Designing a minibinder against a Streptomyces glyoxalase-family enzyme

A tryptophan on a short helix is the most distinctive residue of this site, which it shares with a proline, a tyrosine, a glutamate and several polar side chains. The target is a catechol 2,3-dioxygenase-like lactoylglutathione lyase family enzyme from Streptomyces, and the binder is a helical protein of 87 residues. All structures and binding effects described here come from computational prediction, not from experiments.

Target sequence: MYGRHHIRIARPSGDLAAAERFWVDGLGMDVLHRTPAPPPDGPGEPPAAGDGGNALLMAGWPDAGWHLEFAHDPRDPVAPVPTEEDLLVIYLDGPVPADLVGRLEECGGTRVTARNPYWETWGVTVEDPDGYRLVLSTRGWPGGGARAGTDTGSGTDTGSGSGTG

Starting binder: DFLSQLTPKERRRFEQMVREWGPDPTPEELAFLAGAFARWLARIAREAGDEERASRYEQLHRRFREAFEEAYRQTGDERYREFLEHM

On the target, the helix carries Pro117, Tyr118, Glu120, Thr121 and Trp122, with Arg111, Thr113 to Asn116, Thr138 and Arg139 in nearby loops. The binder meets it mainly through helices 1 and 2. Each step makes substitutions in the binder and is compared with the parent, meaning the best design so far.

Step 1 combines M17Y in helix 1 with R79Q in helix 4. Met17 only grazes the target's Thr121, and Arg79 its Gly149. The variant is a better predicted binder and becomes the parent. In a shifted pose, Tyr17 packs against Pro117, Tyr118 and Thr121 and hydrogen-bonds to Thr121, while Gln79 makes no lasting contact. A ring with a hydroxyl plausibly suits this partly polar patch, although the two substitutions cannot be separated here.

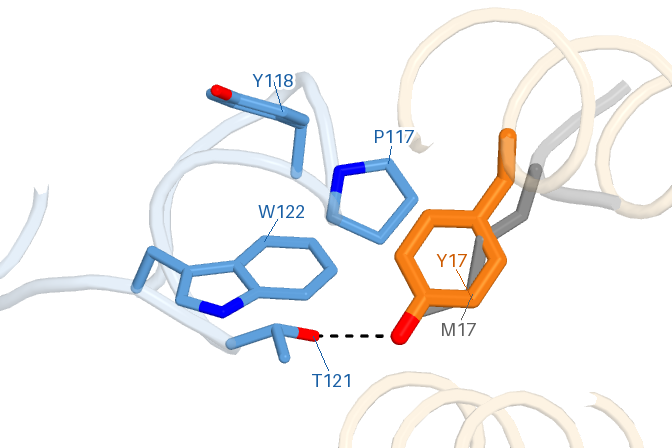
M17Y beside the target's Pro117, Tyr118, Thr121 and Trp122, with the old side chain gray, the new one orange and target residues blue. These views use one predicted model apiece and draw its polar contacts as dashes; some don't hold up in repeat predictions, and the text doesn't count them.

Step 2 is E47N in helix 2, where the glutamate hydrogen-bonds to the target's Thr113. It is predicted to be neutral, so the parent stays. The shorter asparagine just brushes Thr113, which suggests that this hydrogen bond is dispensable.

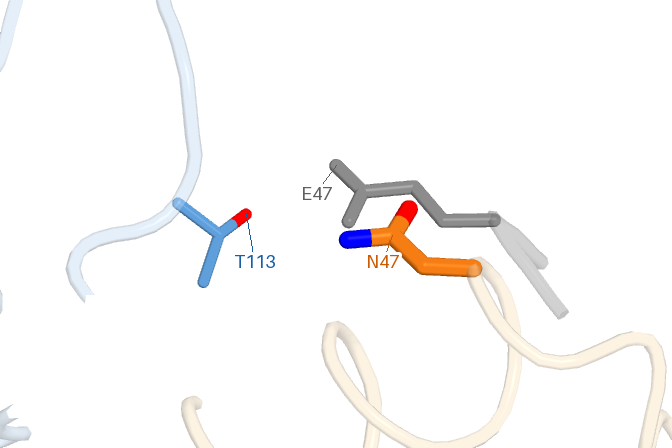
E47N next to the target's Thr113.

Step 3, E47H, replaces the same Thr113 partner with a ring. This is predicted to weaken binding and is dropped. The pose moves, and His47 has no steady hold on the target. Since asparagine also gives up the hydrogen bond, the ring's bulk or shape is the likelier problem.

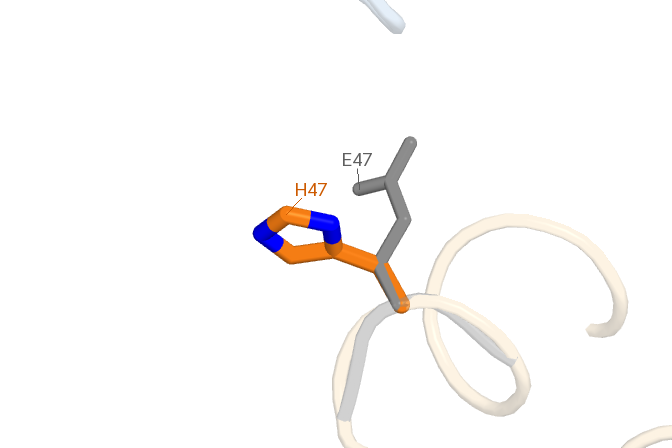
E47H, with no target residue near enough to draw.

Step 4 makes E20F in helix 1, removing a hydrogen bond to the target's Asn116. Predicted binding is essentially unchanged, and Glu20 is kept. Phe20 lies against Asn116 and Tyr118, so the new packing may simply offset the lost polar contact.

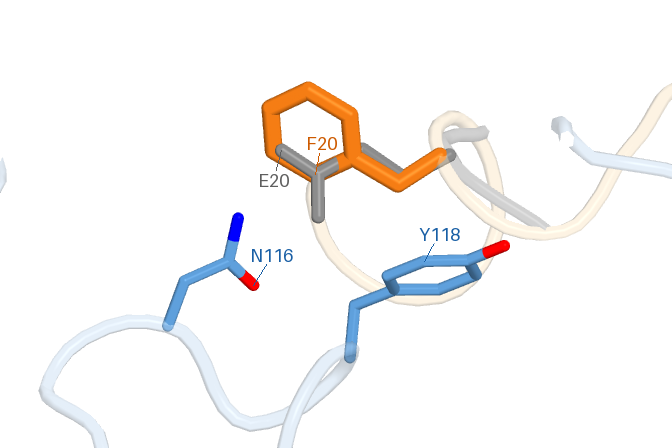
E20F with the target's Asn116 and Tyr118.

Step 5 returns to Glu47 and its hydrogen bond to Thr113 with E47W. The result is a far poorer predicted binder, and it is discarded. No reliable pose emerges, so there are no new contacts to read. Still, the trend from asparagine through histidine to tryptophan suggests that large rings fit badly here.

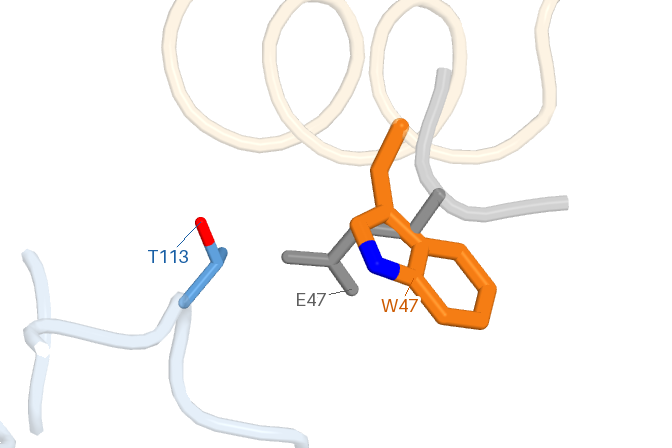
E47W and the target's Thr113.

Step 6 is W40L in helix 2. Trp40 packs against the target's Pro117 and Glu120 and hydrogen-bonds to the backbone of Ala114. The substitution is predicted to impair binding severely, so Trp40 stays. The variant cannot be placed on the target with confidence. Leucine is hydrophobic too, but it has neither the broad face of an indole nor its NH donor, and the site probably needs one or both.

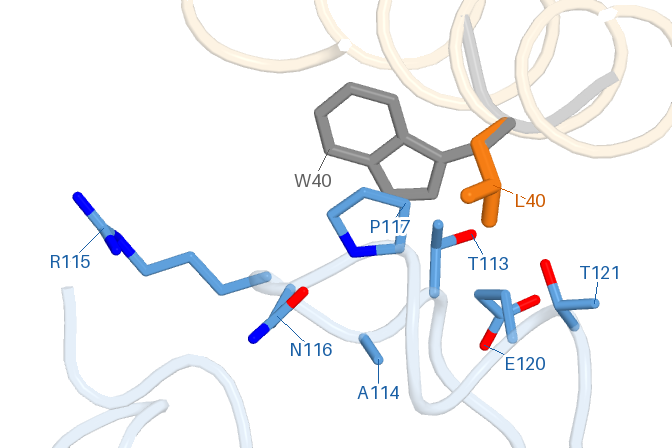
W40L overlaid on the parent's pose, among the target's Ala114, Pro117, Glu120 and their neighbors.

Step 7 pairs R13S with Y17P, both in helix 1. Arg13 hydrogen-bonds to the backbone of the target's Arg115, close to that residue's positive charge, and Tyr17 covers Pro117, Tyr118 and Thr121. Together they are predicted to be deleterious, and neither is kept. The binder shifts and both positions lose their contacts, although its Arg39 gains a hydrogen bond to the Glu120 backbone. Proline removes the aromatic ring and tends to disrupt helices, but the serine may share the blame.

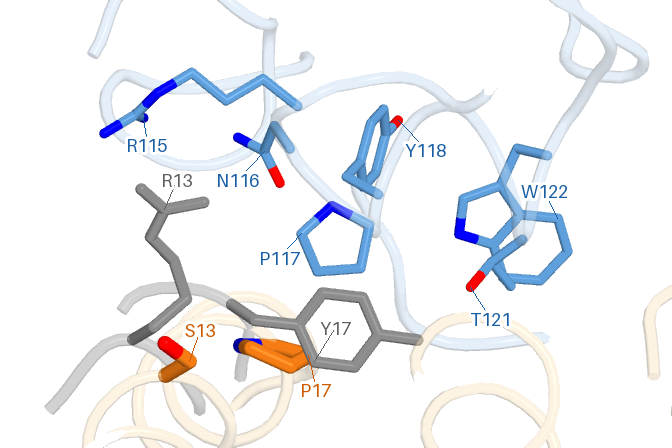
Y17P and R13S opposite the target's Arg115 to Tyr118, Thr121 and Trp122.

Step 8 changes that arginine alone, with R13I, giving up its backbone hydrogen bond to Arg115. This is predicted to strengthen binding, and the variant takes over as parent. The pose adjusts, with Ile13 resting on Pro117 and the binder's Glu20 now packing against Tyr118. Relief of charge repulsion and a nonpolar contact with the proline ring probably outweigh the lost bond. Serine also removes the charge, but it offers little packing and is only seen alongside Pro17.

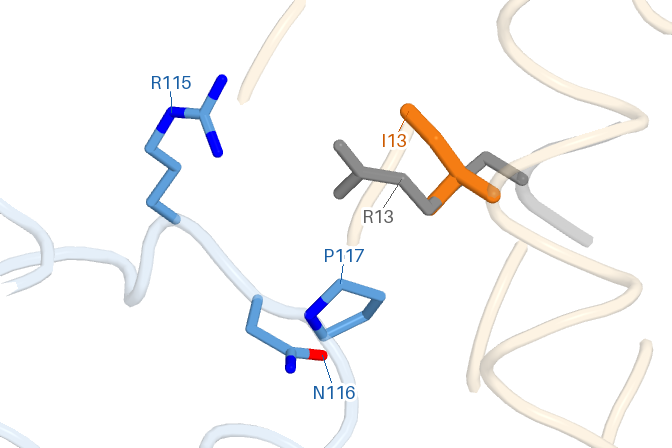
R13I near the target's Arg115, Asn116 and Pro117.

Step 9 is W21D in helix 1, where the binder's tryptophan packs against the target's Trp122. It is predicted to be strongly deleterious and is not carried forward. No dependable pose is found. Lost aromatic packing could be responsible, as could a negative charge placed against a largely nonpolar surface.

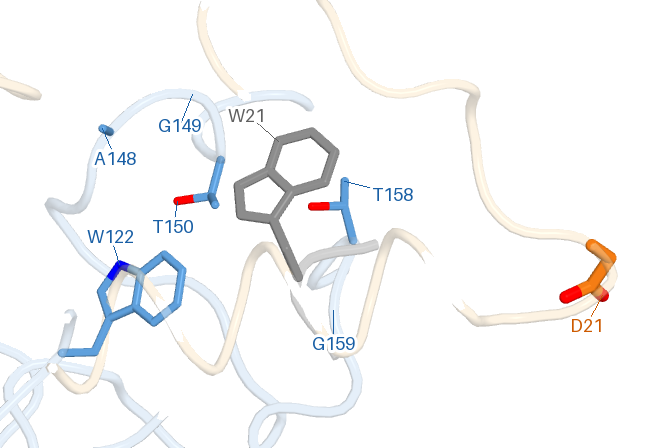
W21D overlaid on the parent's pose, with the target's Trp122 and Ala148 to Thr150 among the residues drawn.

Step 10, W21N, replaces the same tryptophan and its packing on Trp122 with an amide. The variant is a much better predicted binder and becomes the parent. Asn21 packs against Tyr118 and hydrogen-bonds to Trp122, while the binder's Glu20 loses its packing on Tyr118 and its Leu33 loses contact with Trp122. The large ring is evidently not required. Asparagine and aspartate are nearly the same size, so the difference probably lies in the amide being uncharged and able to donate as well as accept hydrogen bonds.

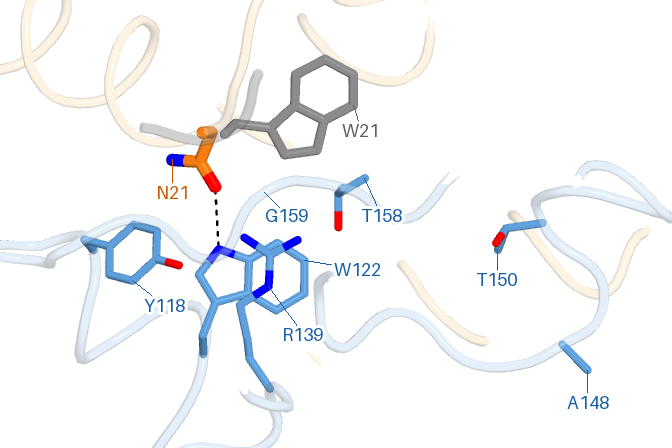
W21N with nearby target residues, including Tyr118, Trp122 and Arg139.

Step 11 combines N21D with Q79R. Asn21 contacts Tyr118 and Trp122, whereas Gln79 has no regular partner. The pair is predicted to weaken binding greatly, and the parent stands. In the altered pose Asp21 has no persistent contact, and Arg79 only skims Thr121 and Trp122. The design in step 9 has Asp21 without Arg79 and also fares badly, so the aspartate looks sufficient to explain the loss.

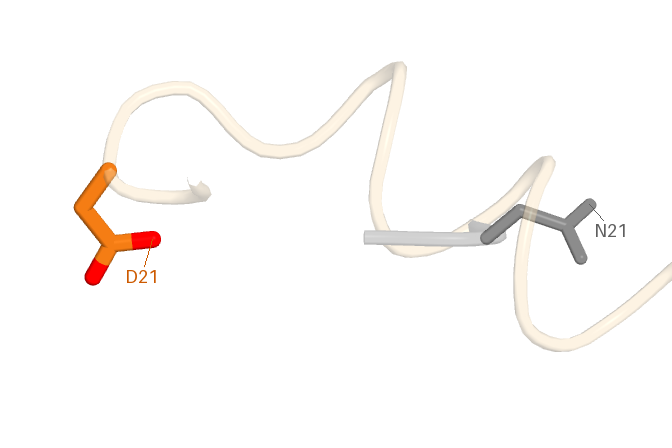
N21D, with no target residue within drawing range.

Step 12 is Y17N. In this parent, Tyr17 packs against Pro117 and Tyr118 and hydrogen-bonds to Thr121. The substitution is predicted to impair binding, so the tyrosine remains. The pose shifts and Asn17 reaches only Pro117. The amide that suits position 21 seems too small to span this patch.

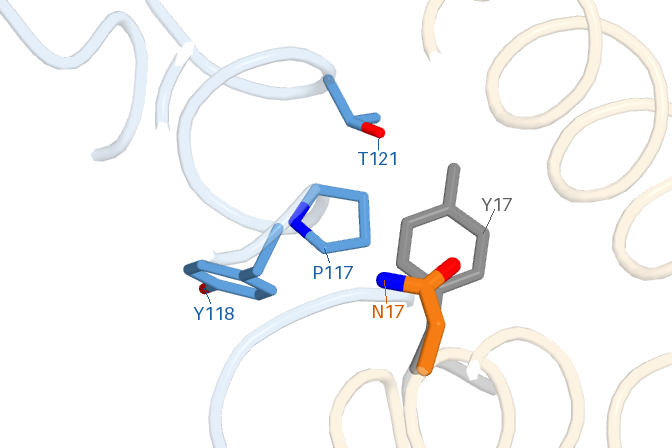
Y17N facing the target's Pro117, Tyr118 and Thr121.

Step 13, K9E, reverses the charge of a helix 1 residue with no steady target contact. The predicted effect is neutral, and Lys9 is retained. Although the pose shifts, Glu9 finds no partner either, so charge here appears to matter little.

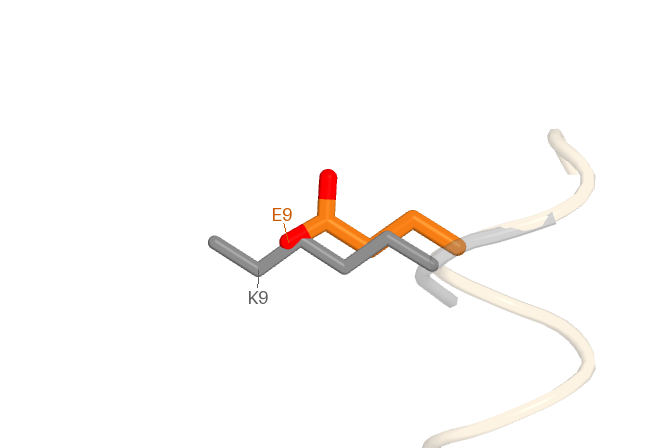
K9E, with no target residue close enough to show.

Step 14 makes Q16E at another helix 1 position that does not engage the target. Binding is predicted to stay about the same, and so the parent is kept. Glu16 likewise forms no lasting contact, which probably explains why the added charge is tolerated.

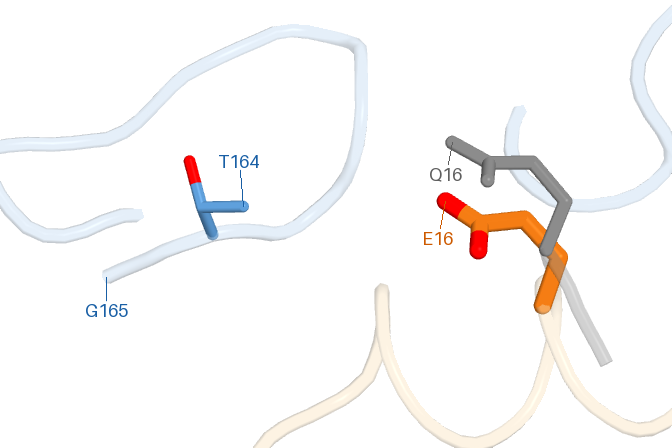
Q16E with the target's Thr164 and Gly165.

Step 15 joins S4D, in a loop, with P27A in helix 2. Neither original residue holds on to the target. The combination is predicted to be neutral and is set aside. Asp4 and Ala27 also stay out of the interface, consistent with the lack of effect.

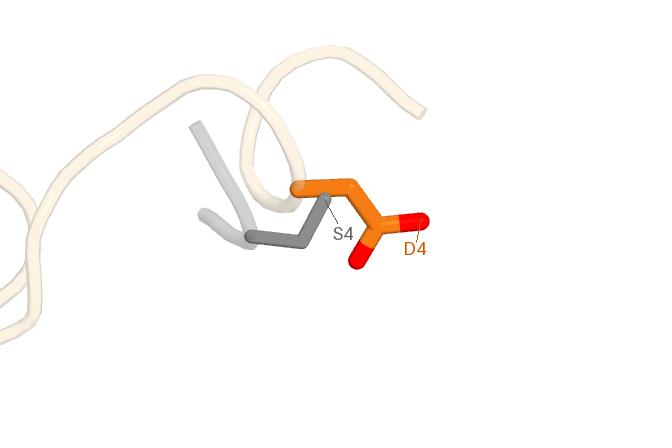
S4D, with no target residue near enough to appear.

Step 16 is Y57F in helix 3, where the tyrosine has no stable contact with the target. The variant is neither a better nor a poorer predicted binder, leaving the parent in place. Phe57 makes no steady contact either, and the missing hydroxyl seems unimportant to the interface.

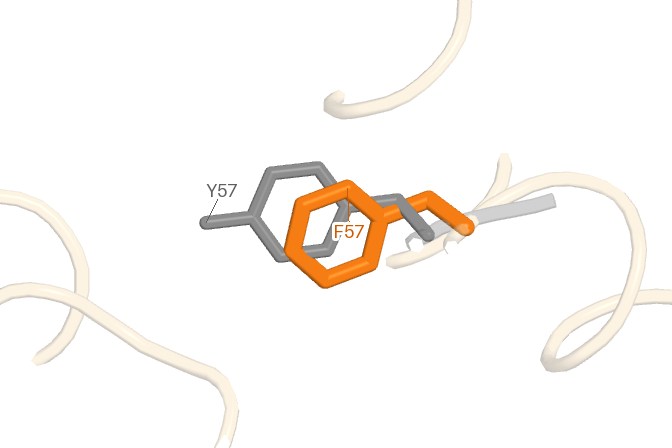
Y57F, with no target residue close enough to be drawn.

The best design is the one from step 10, carrying R13I, M17Y, W21N and R79Q. It is a far better predicted binder than the starting design, and its interface is modelled with confidence.

Final binder: DFLSQLTPKERRIFEQYVRENGPDPTPEELAFLAGAFARWLARIAREAGDEERASRYEQLHRRFREAFEEAYRQTGDEQYREFLEHM

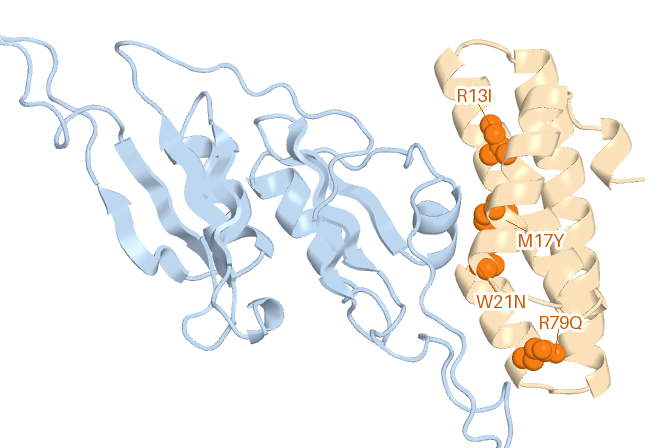
The final complex, with the target pale blue, the binder pale orange and the side chains that differ from the start as orange spheres.

For this target, the predictions favor a binder that surrounds Pro117 with nonpolar and aromatic side chains and places hydrogen bonds around the edges. On binder helix 1, that means isoleucine at 13 against Pro117, tyrosine at 17 across Pro117, Tyr118 and Thr121, and a small neutral amide at 21 bonding to Trp122. On helix 2, they favor tryptophan at 40, reaching the Ala114 backbone, and glutamate or asparagine at 47. Position 20 accepts glutamate or phenylalanine.

The rest of the modelled interface is never varied, so its importance is uncertain. The binder's Phe32 packs on Thr121 and Trp122, Phe37 on Pro117 and Ile44 on Thr113. Its Arg39 and Arg43 engage Glu120, and its His86 contacts Trp122 and Thr138. Substitutions tried at 4, 9, 16, 27 and 57 make little predicted difference. The predictions argue against aspartate at 21, leucine at 40, bulky rings at 47, shrinking Tyr17, and keeping arginine at 13 beside the target's Arg115.